Researcher: The target is a DUF4258 domain-containing protein from Desulfonatronovibrionaceae, and the chain may be only one domain of it. The binder is an 82-residue minibinder.
Target sequence: MNTLVKMQEALEKRNIIWRRHVLSRMLERNISRDDVFNAIQDGEIIESYPEDKPYPSYLISGFSGNKRIHVVASWDDGAQAVYIITAYIPDEDHFQENGIARKARQ
Starting binder: SREEMEKEYEEMKEALREIAAEEDPIEKKRLLFEALFDIKAMEVEMKGEPDLYEKVLALREFAEKEDEEVSKQVELLRKYLQ

Predicted complex (target, then binder):
Amino acid sequence: MNTLVKMQEALEKRNIIWRRHVLSRMLERNISRDDVFNAIQDGEIIESYPEDKPYPSYLISGFSGNKRIHVVASWDDGAQAVYIITAYIPDEDHFQENGIARKARQ
Amino acid sequence: SREEMEKEYEEMKEALREIAAEEDPIEKKRLLFEALFDIKAMEVEMKGEPDLYEKVLALREFAEKEDEEVSKQVELLRKYLQ
Repeated sequence: MNTLVKMQEALEKRNIIWRRHVLSRMLERNISRDDVFNAIQDGEIIESYPEDKPYPSYLISGFSGNKRIHVVASWDDGAQAVYIITAYIPDEDHFQENGIARKARQ
Repeated sequence: SREEMEKEYEEMKEALREIAAEEDPIEKKRLLFEALFDIKAMEVEMKGEPDLYEKVLALREFAEKEDEEVSKQVELLRKYLQ
């Protein structure tokens, strides 16, 4: 079972931990908890950081309605829990580039 | 803002100095667990500021080294106390 599917199942079981300050950053960015849930449920992992500590981290890009949401989440495979580290709306200046294209070039 | 990012970086740097001086490995492990998440958030938030981003990556490297060392100590303590 791939990591994204495991995260999606964990969300359904409410095995989700919101990291310090993430909810206040989301409020400032007009991102709700439901937006994060929606983005993960129908999203895709666009970047992986397998060496991150304390657990591997992932950049997930998905939609909530018309909003593209980027969620940085960490996966605790032992506890089957998702840590939400941060969430933001990606920059979409002149072109309709998805987060994948911009992230890959950095 | 840039000023807020610089303040956040300096606060984490000072926090890591204090964590490195912590003598209790169980408490040190707990502090590093929290710090590593916060550093990852900083990496994401500061990615648009290349000079700060590189400094945050250095903080991550330091924190990960400390976490590796303290994790060995905690594992030994758990085995000894069983």
What does the site look like?

Modeller: It mixes charge and grease. The target's Arg19, Arg20, Arg25 and Arg29 make one side basic, while Glu47, Glu51 and Asp52 add acid. Between them lie Tyr49, Pro54, Tyr55, Leu59, Val72, Tyr83, Ile85 and Tyr88. The binder's second helix covers most of this. Its Phe33 and Phe37 sit against Pro54, Tyr55 and Tyr83, its Glu34 and Asp38 pair with Arg19, and its Lys40 pairs with Asp52. Bear in mind that the structures and the verdicts alike are a model's predictions; nothing here has been measured.

Researcher: The starting design is the baseline, then. Take M46P, late in helix 2. What does Met46 do there?

Modeller: Met46 has no lasting contact with the target. The substitution is predicted to be deleterious. Pro46 does reach the target's Tyr88, but binder Glu64 loses its contact with Lys53. Proline fits poorly inside a helix, which probably costs more than the new contact returns. The baseline stays.

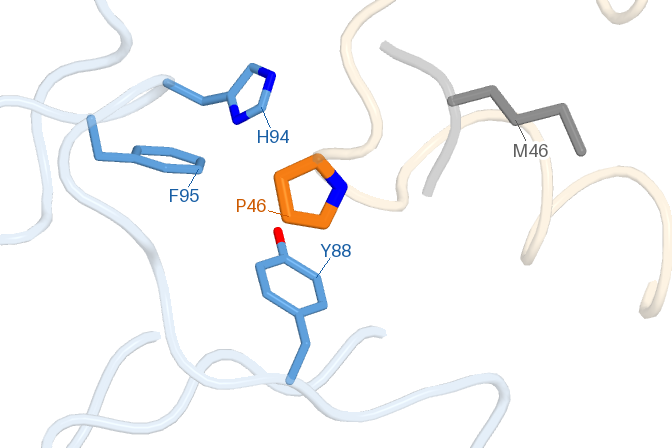
M46P beside target Tyr88, His94 and Phe95, with the old side chain gray, the new one orange, the target's residues blue, and the old binder laid onto the new pose. Dashes in these pictures mark polar contacts in a single prediction; only those that persist from model to model count as bonds in the text.

Researcher: Next, a double mutant in the same helix: E34D with F37H. Glu34 holds Arg19 through both a salt bridge and a backbone hydrogen bond, and Phe37 touches Arg19, Pro54, Tyr55, Tyr83 and Ile85.

Modeller: Together they are predicted to be strongly deleterious, so neither is kept. Asp34 keeps the salt bridge but not the backbone hydrogen bond. His37 gains hydrogen bonds to Arg19 and Ser74 and loses Tyr55. A smaller, more polar ring may suit this greasy patch less well, though the pair can't be separated here.

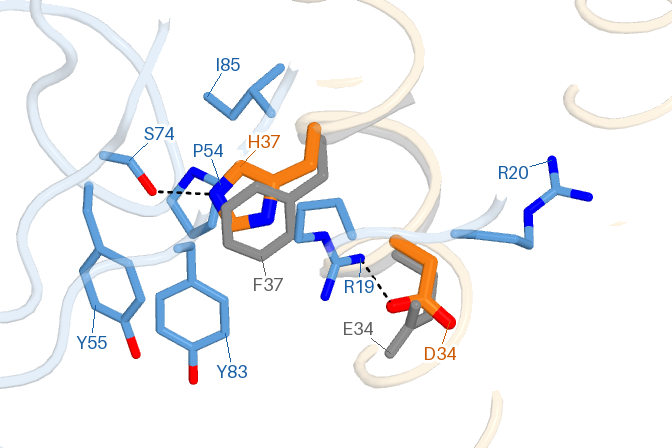
E34D and F37H near target Arg19, Arg20, Pro54, Tyr55, Ser74, Tyr83 and Ile85.

Researcher: What about D67F, in helix 3?

Modeller: Asp67 starts with no steady partner on the target. This substitution is predicted to be neutral, and it isn't carried forward. Phe67 settles against Pro54, while binder Glu45 loses its hydrogen bond to Thr86. Perhaps the gain and the loss roughly cancel.

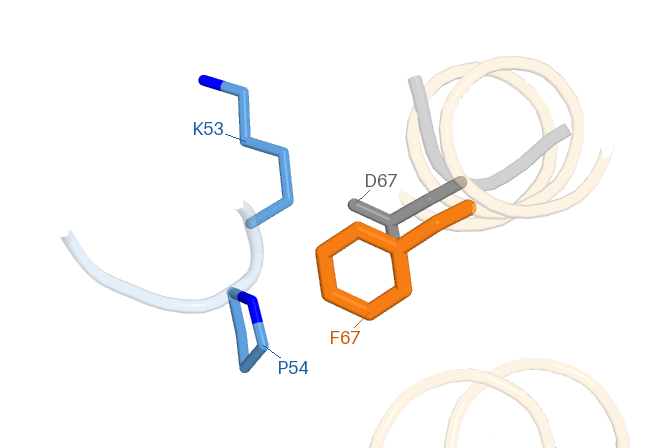
D67F near target Lys53 and Pro54.

Researcher: Now E34D again, this time with A41K. Ala41 only grazes Arg25 and Ile85, and Glu34 is still bound to Arg19.

Modeller: That double mutant is predicted to be deleterious, and the baseline is unchanged. Asp34 keeps both links to Arg19. Lys41, however, comes close to Arg25, and the salt bridge from binder Glu8 to Arg25 disappears, as does Glu45's hydrogen bond to Thr86. Repulsion between two positive charges is a reasonable suspect.

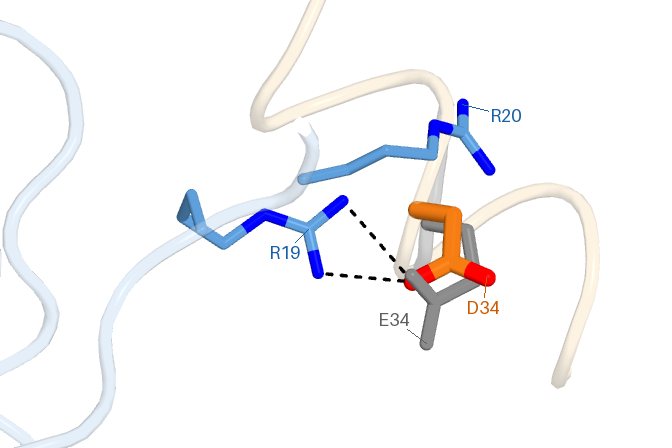
E34D near target Arg19 and Arg20.

Researcher: Suppose position 34 loses its charge altogether, with E34V. That removes the side chain that pairs with Arg19.

Modeller: The prediction is neutral, and Glu34 stays in the baseline. Val34 rests on Arg20 instead, Ala41 touches Arg19, and Glu45 gains a salt bridge with Arg25 but drops its hydrogen bond to Thr86. These new contacts may make up for the lost pairing.

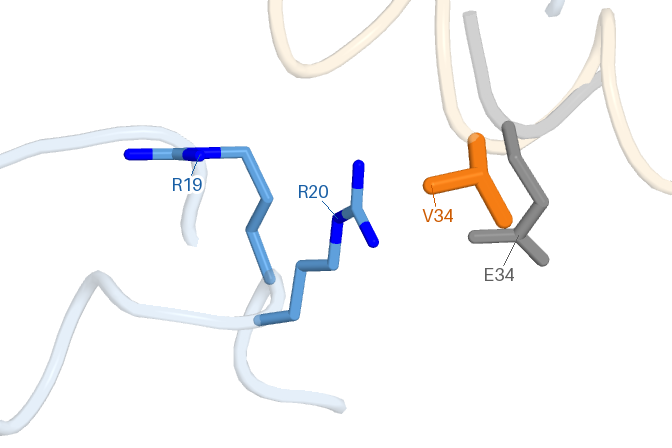
E34V near target Arg19 and Arg20.

Researcher: And F37M on its own? Phe37 is the residue spread over Arg19, Pro54, Tyr55, Tyr83 and Ile85.

Modeller: It is predicted to be deleterious, so Phe37 remains. Met37 keeps every one of those neighbours except Ile85. Methionine is greasy too, but it has no ring, and the flat aromatic face may be what this patch rewards.

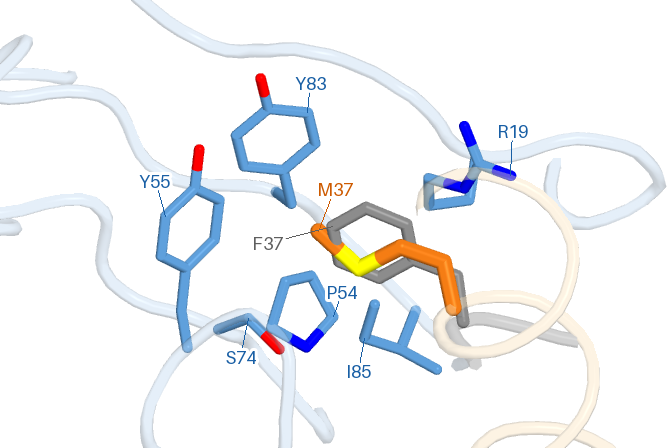
F37M near target Arg19, Pro54, Tyr55, Ser74, Tyr83 and Ile85.

Researcher: E34D returns with A41S. The old contacts are the same: Glu34 on Arg19, Ala41 lightly against Arg25 and Ile85.

Modeller: This pair is predicted to be neutral and is not adopted. Asp34 holds Arg19 just as Glu34 did, and Ser41 makes a hydrogen bond to Arg25. Set beside the A41K mutant, which also carried E34D, this suggests that Lys41 was the harmful part there.

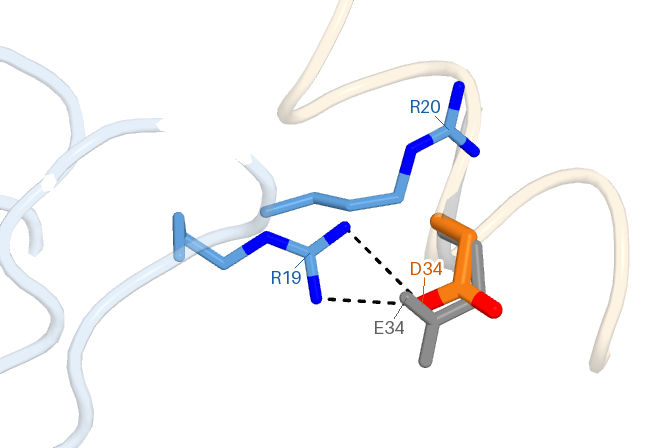
E34D near target Arg19 and Arg20, from the mutant that also carries A41S.

Researcher: Then F33I with E34K. Phe33 lies on Pro54, Tyr55 and Tyr83, and Glu34 pairs with Arg19.

Modeller: The double mutant is predicted to be deleterious, and the baseline holds. Ile33 touches only Pro54, and Lys34 finds no steady partner. Elsewhere Ala41 reaches Arg19, and Glu45 trades its Thr86 hydrogen bond for a salt bridge with Arg25. Lost aromatic contact and a positive charge facing arginines could both contribute; nothing here separates them.

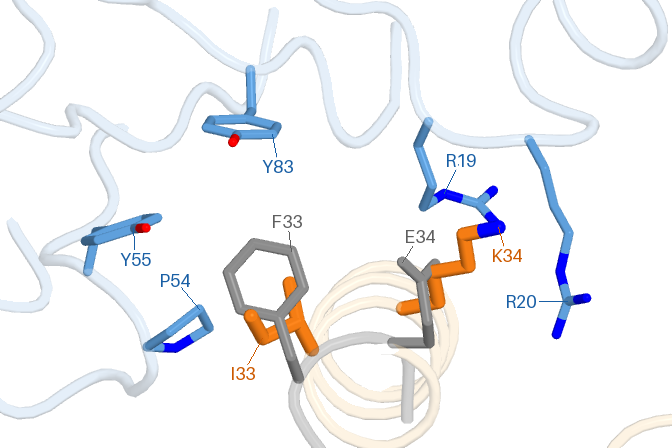
F33I and E34K near target Arg19, Arg20, Pro54, Tyr55 and Tyr83.

Researcher: In helix 3, R60K swaps one positive residue for another. Arg60 forms a salt bridge with Asp52.

Modeller: It is predicted to be beneficial, and Lys60 joins the baseline. The salt bridge with Asp52 is still there and no other contact changes, so the contacts don't explain the improvement.

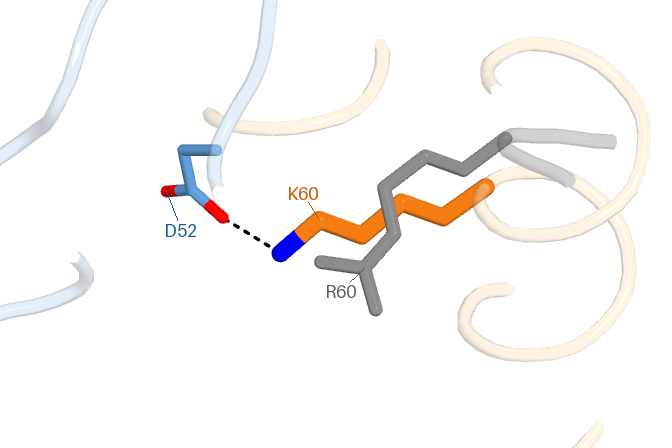
R60K near target Asp52.

Researcher: With Lys60 in place, consider V44M plus Y53H. Val44 touches Val72, Thr86 and Tyr88, and Tyr53 has no steady contact.

Modeller: The pair is predicted to be beneficial, so Met44 and His53 are both carried forward. Met44 now reaches Tyr49, Leu59 and Val72. Around it, Lys40 meets Ser57, while Ala41 and Glu45 meet Thr86. His53 still touches nothing. A longer, flexible greasy side chain probably fills this pocket better, but the two substitutions were never tested apart.

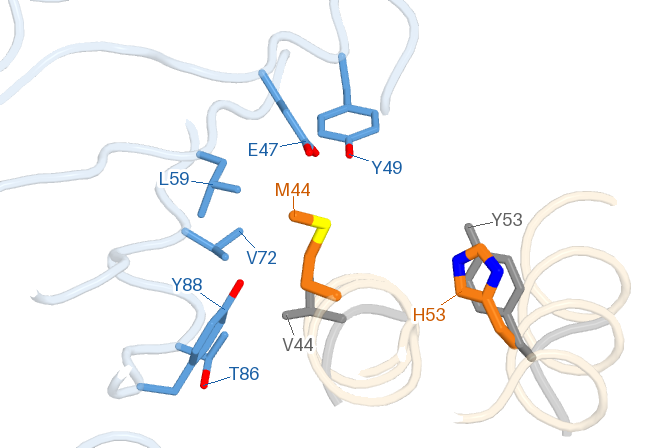
V44M and Y53H, with target Glu47, Tyr49, Leu59, Val72, Thr86 and Tyr88.

Researcher: How does M44I compare? Met44 is the residue now on Tyr49, Leu59 and Val72.

Modeller: It is predicted to be deleterious, and Met44 stays. Ile44 keeps Tyr49 and Val72 but not Leu59, and the Lys40 contact with Ser57 and the Ala41 contact with Thr86 both go. The shorter, branched side chain may not reach far enough.

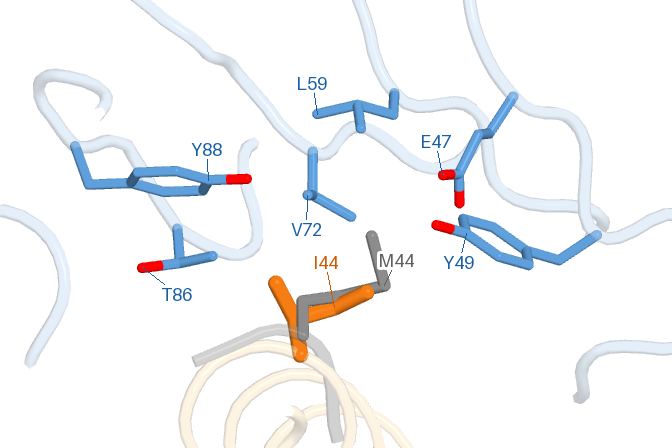
M44I near target Glu47, Tyr49, Leu59, Val72, Thr86 and Tyr88.

Researcher: And M44F, with an aromatic ring facing the same three residues?

Modeller: That too is predicted to be deleterious, leaving the baseline as it was. Phe44 touches the same trio, yet Ala41 and Glu45 lose Thr86, and binder Lys47 loses a hydrogen bond to Tyr49. A rigid ring may crowd the neighbours.

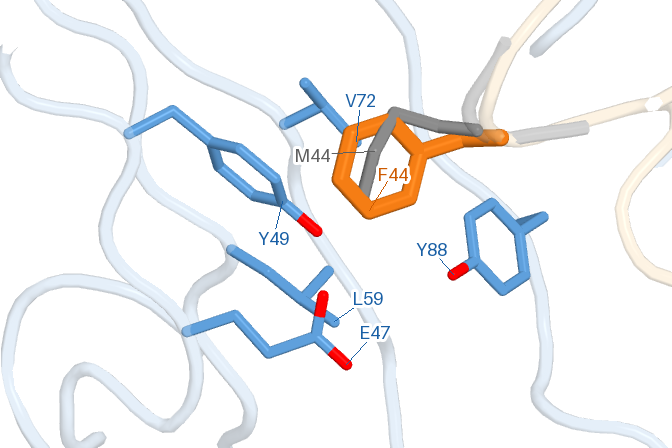
M44F near target Glu47, Tyr49, Leu59, Val72 and Tyr88.

Researcher: Two tyrosines next, F37Y with D38Y. Phe37 has its usual five neighbours, and Asp38 now bridges both Arg19 and Arg20.

Modeller: The prediction is strongly deleterious, and neither is kept. Tyr37 gains a hydrogen bond to Ser74 but leaves Arg19 and Tyr55. Tyr38 rests on His21, with both salt bridges gone, and Glu34's backbone hydrogen bond to Arg19 is lost as well. Giving up a negative charge beside two arginines is a likely part of the cost, though the pair hides each share.

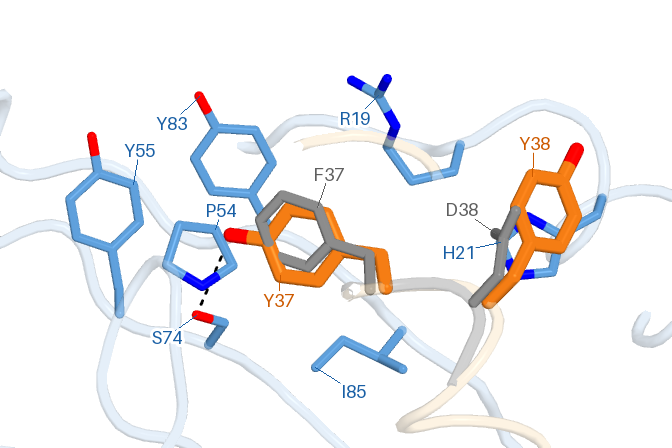
F37Y and D38Y near target Arg19, His21, Pro54, Tyr55, Ser74, Tyr83 and Ile85.

Researcher: K40R keeps the charge. Lys40 pairs with Asp52 and lies along Tyr49, Ser57 and Ile85.

Modeller: Even so, it is predicted to be strongly deleterious, and Lys40 stays. Arg40 keeps the salt bridge and adds a hydrogen bond to Ser57, while Met44 loses Tyr49. Arginine's bulk may disturb Met44, but the contacts don't account for so large a drop.

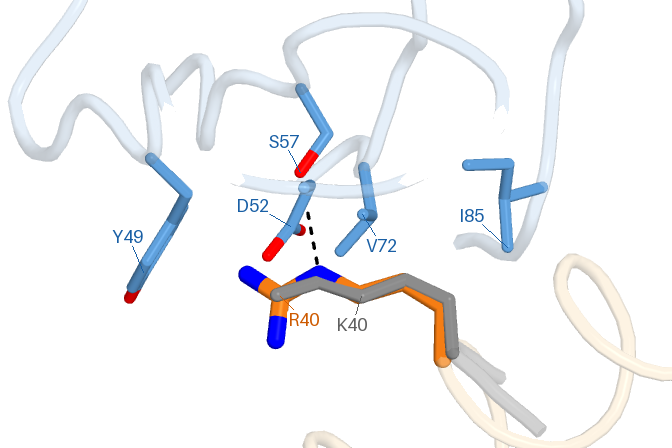
K40R near target Tyr49, Asp52, Ser57, Val72 and Ile85.

Researcher: Back to position 44 with M44W, the largest side chain there so far.

Modeller: Met44's three partners, Tyr49, Leu59 and Val72, are all kept, yet the substitution is predicted to be deleterious and is dropped. Around Trp44, Leu36 loses Pro54, Lys40 loses Tyr49 and Ala41 loses Thr86, while Glu45 gains Arg25. Excess size is the probable problem.

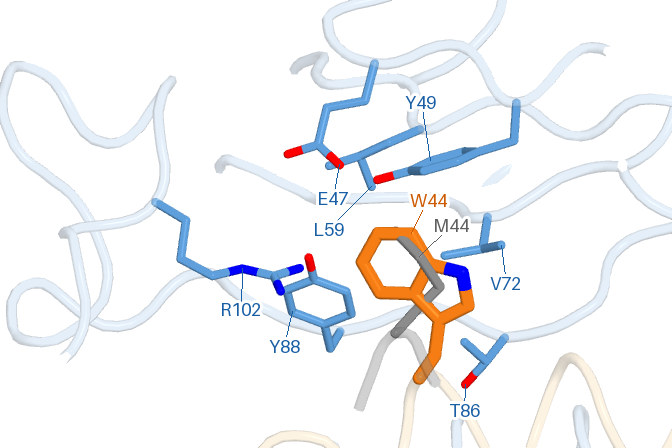
M44W near target Glu47, Tyr49, Leu59, Val72, Thr86, Tyr88 and Arg102.

Researcher: One residue along, E45P. Glu45 has a salt bridge with Arg29 and a hydrogen bond to Thr86.

Modeller: It is predicted to be strongly deleterious, so Glu45 remains. Pro45 touches Tyr88, and Lys40 gains Val72, but the salt bridge and hydrogen bond are gone. Losing the charge and placing proline in a helix probably both hurt.

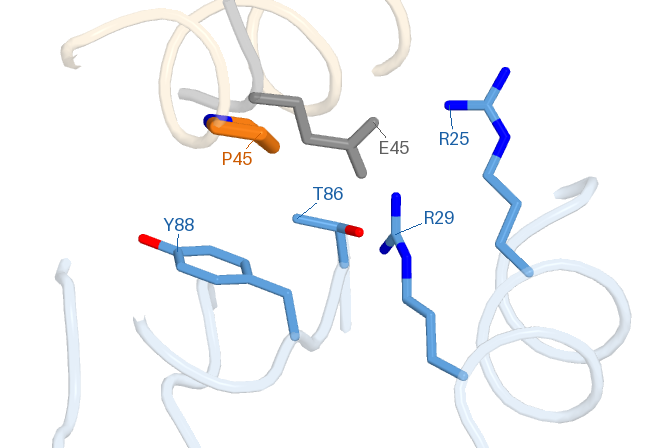
E45P near target Arg25, Arg29, Thr86 and Tyr88.

Researcher: D38V tests position 38 alone, where Asp38 bridges Arg19 and Arg20.

Modeller: The substitution is predicted to be deleterious, and Asp38 is retained. Val38 leans on His21 instead, and Glu34's backbone hydrogen bond to Arg19 goes too. An uncharged side chain can't replace the pairing with two arginines.

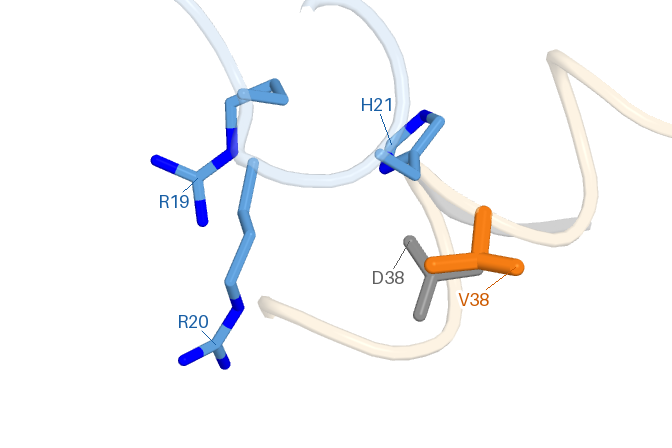
D38V near target Arg19, Arg20 and His21.

Researcher: And F37I with M44Y, which changes both greasy anchors at once?

Modeller: The pair is predicted to be strongly deleterious, and the baseline stands. The binder shifts on the target. Ile37 loses Tyr55, Tyr44 swaps Leu59 for Ile85, and Glu34 loses both links to Arg19. Two changes in shape may together unsettle the fit, but neither can be blamed alone.

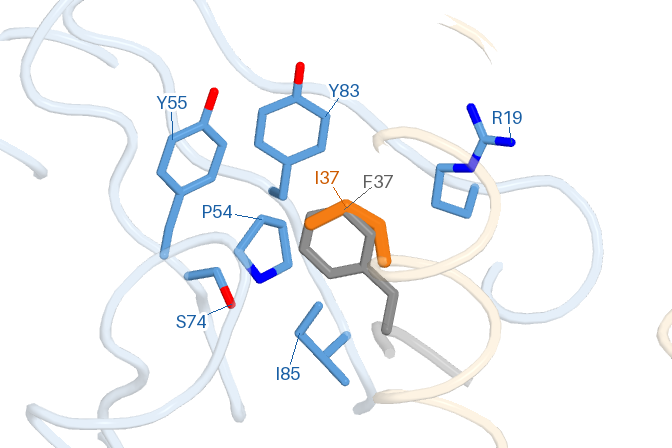
F37I near target Arg19, Pro54, Tyr55, Ser74, Tyr83 and Ile85, from the mutant that also carries M44Y.

Researcher: Which design comes out on top?

Modeller: The baseline as it now stands, which is the start plus R60K, V44M and Y53H. It is predicted to be better than the start, with a confidently modelled interface.
Final binder: SREEMEKEYEEMKEALREIAAEEDPIEKKRLLFEALFDIKAMEMEMKGEPDLHEKVLALKEFAEKEDEEVSKQVELLRKYLQ

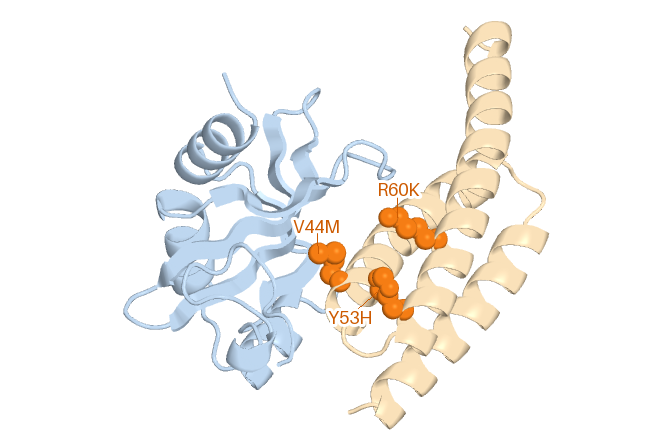
The whole final complex, target pale blue and binder pale orange, with the side chains that differ from the start as orange spheres.

Researcher: So what does this target want from a binder?

Modeller: The predictions favor a helix with greasy and charged positions in the right order. Position 37 wants phenylalanine: methionine alone does worse, and histidine, tyrosine and isoleucine all sit in losing pairs. Phe33 looks useful, though its only test was paired. Position 44 favors methionine over isoleucine, phenylalanine and tryptophan; its gain over valine came with Y53H. Asp38 should stay acidic to face Arg19 and Arg20. Position 34 is more forgiving, since valine is neutral and aspartate can be, but lysine appears in a losing pair. Lys40 pairs with Asp52 and doesn't tolerate arginine, whereas position 60, facing the same aspartate, prefers lysine to arginine for reasons the contacts don't show. Position 41 accepts alanine or serine, and a positive charge there looks risky near Arg25. Keep Glu45 for Arg29 and Thr86, and avoid proline at 45 and 46.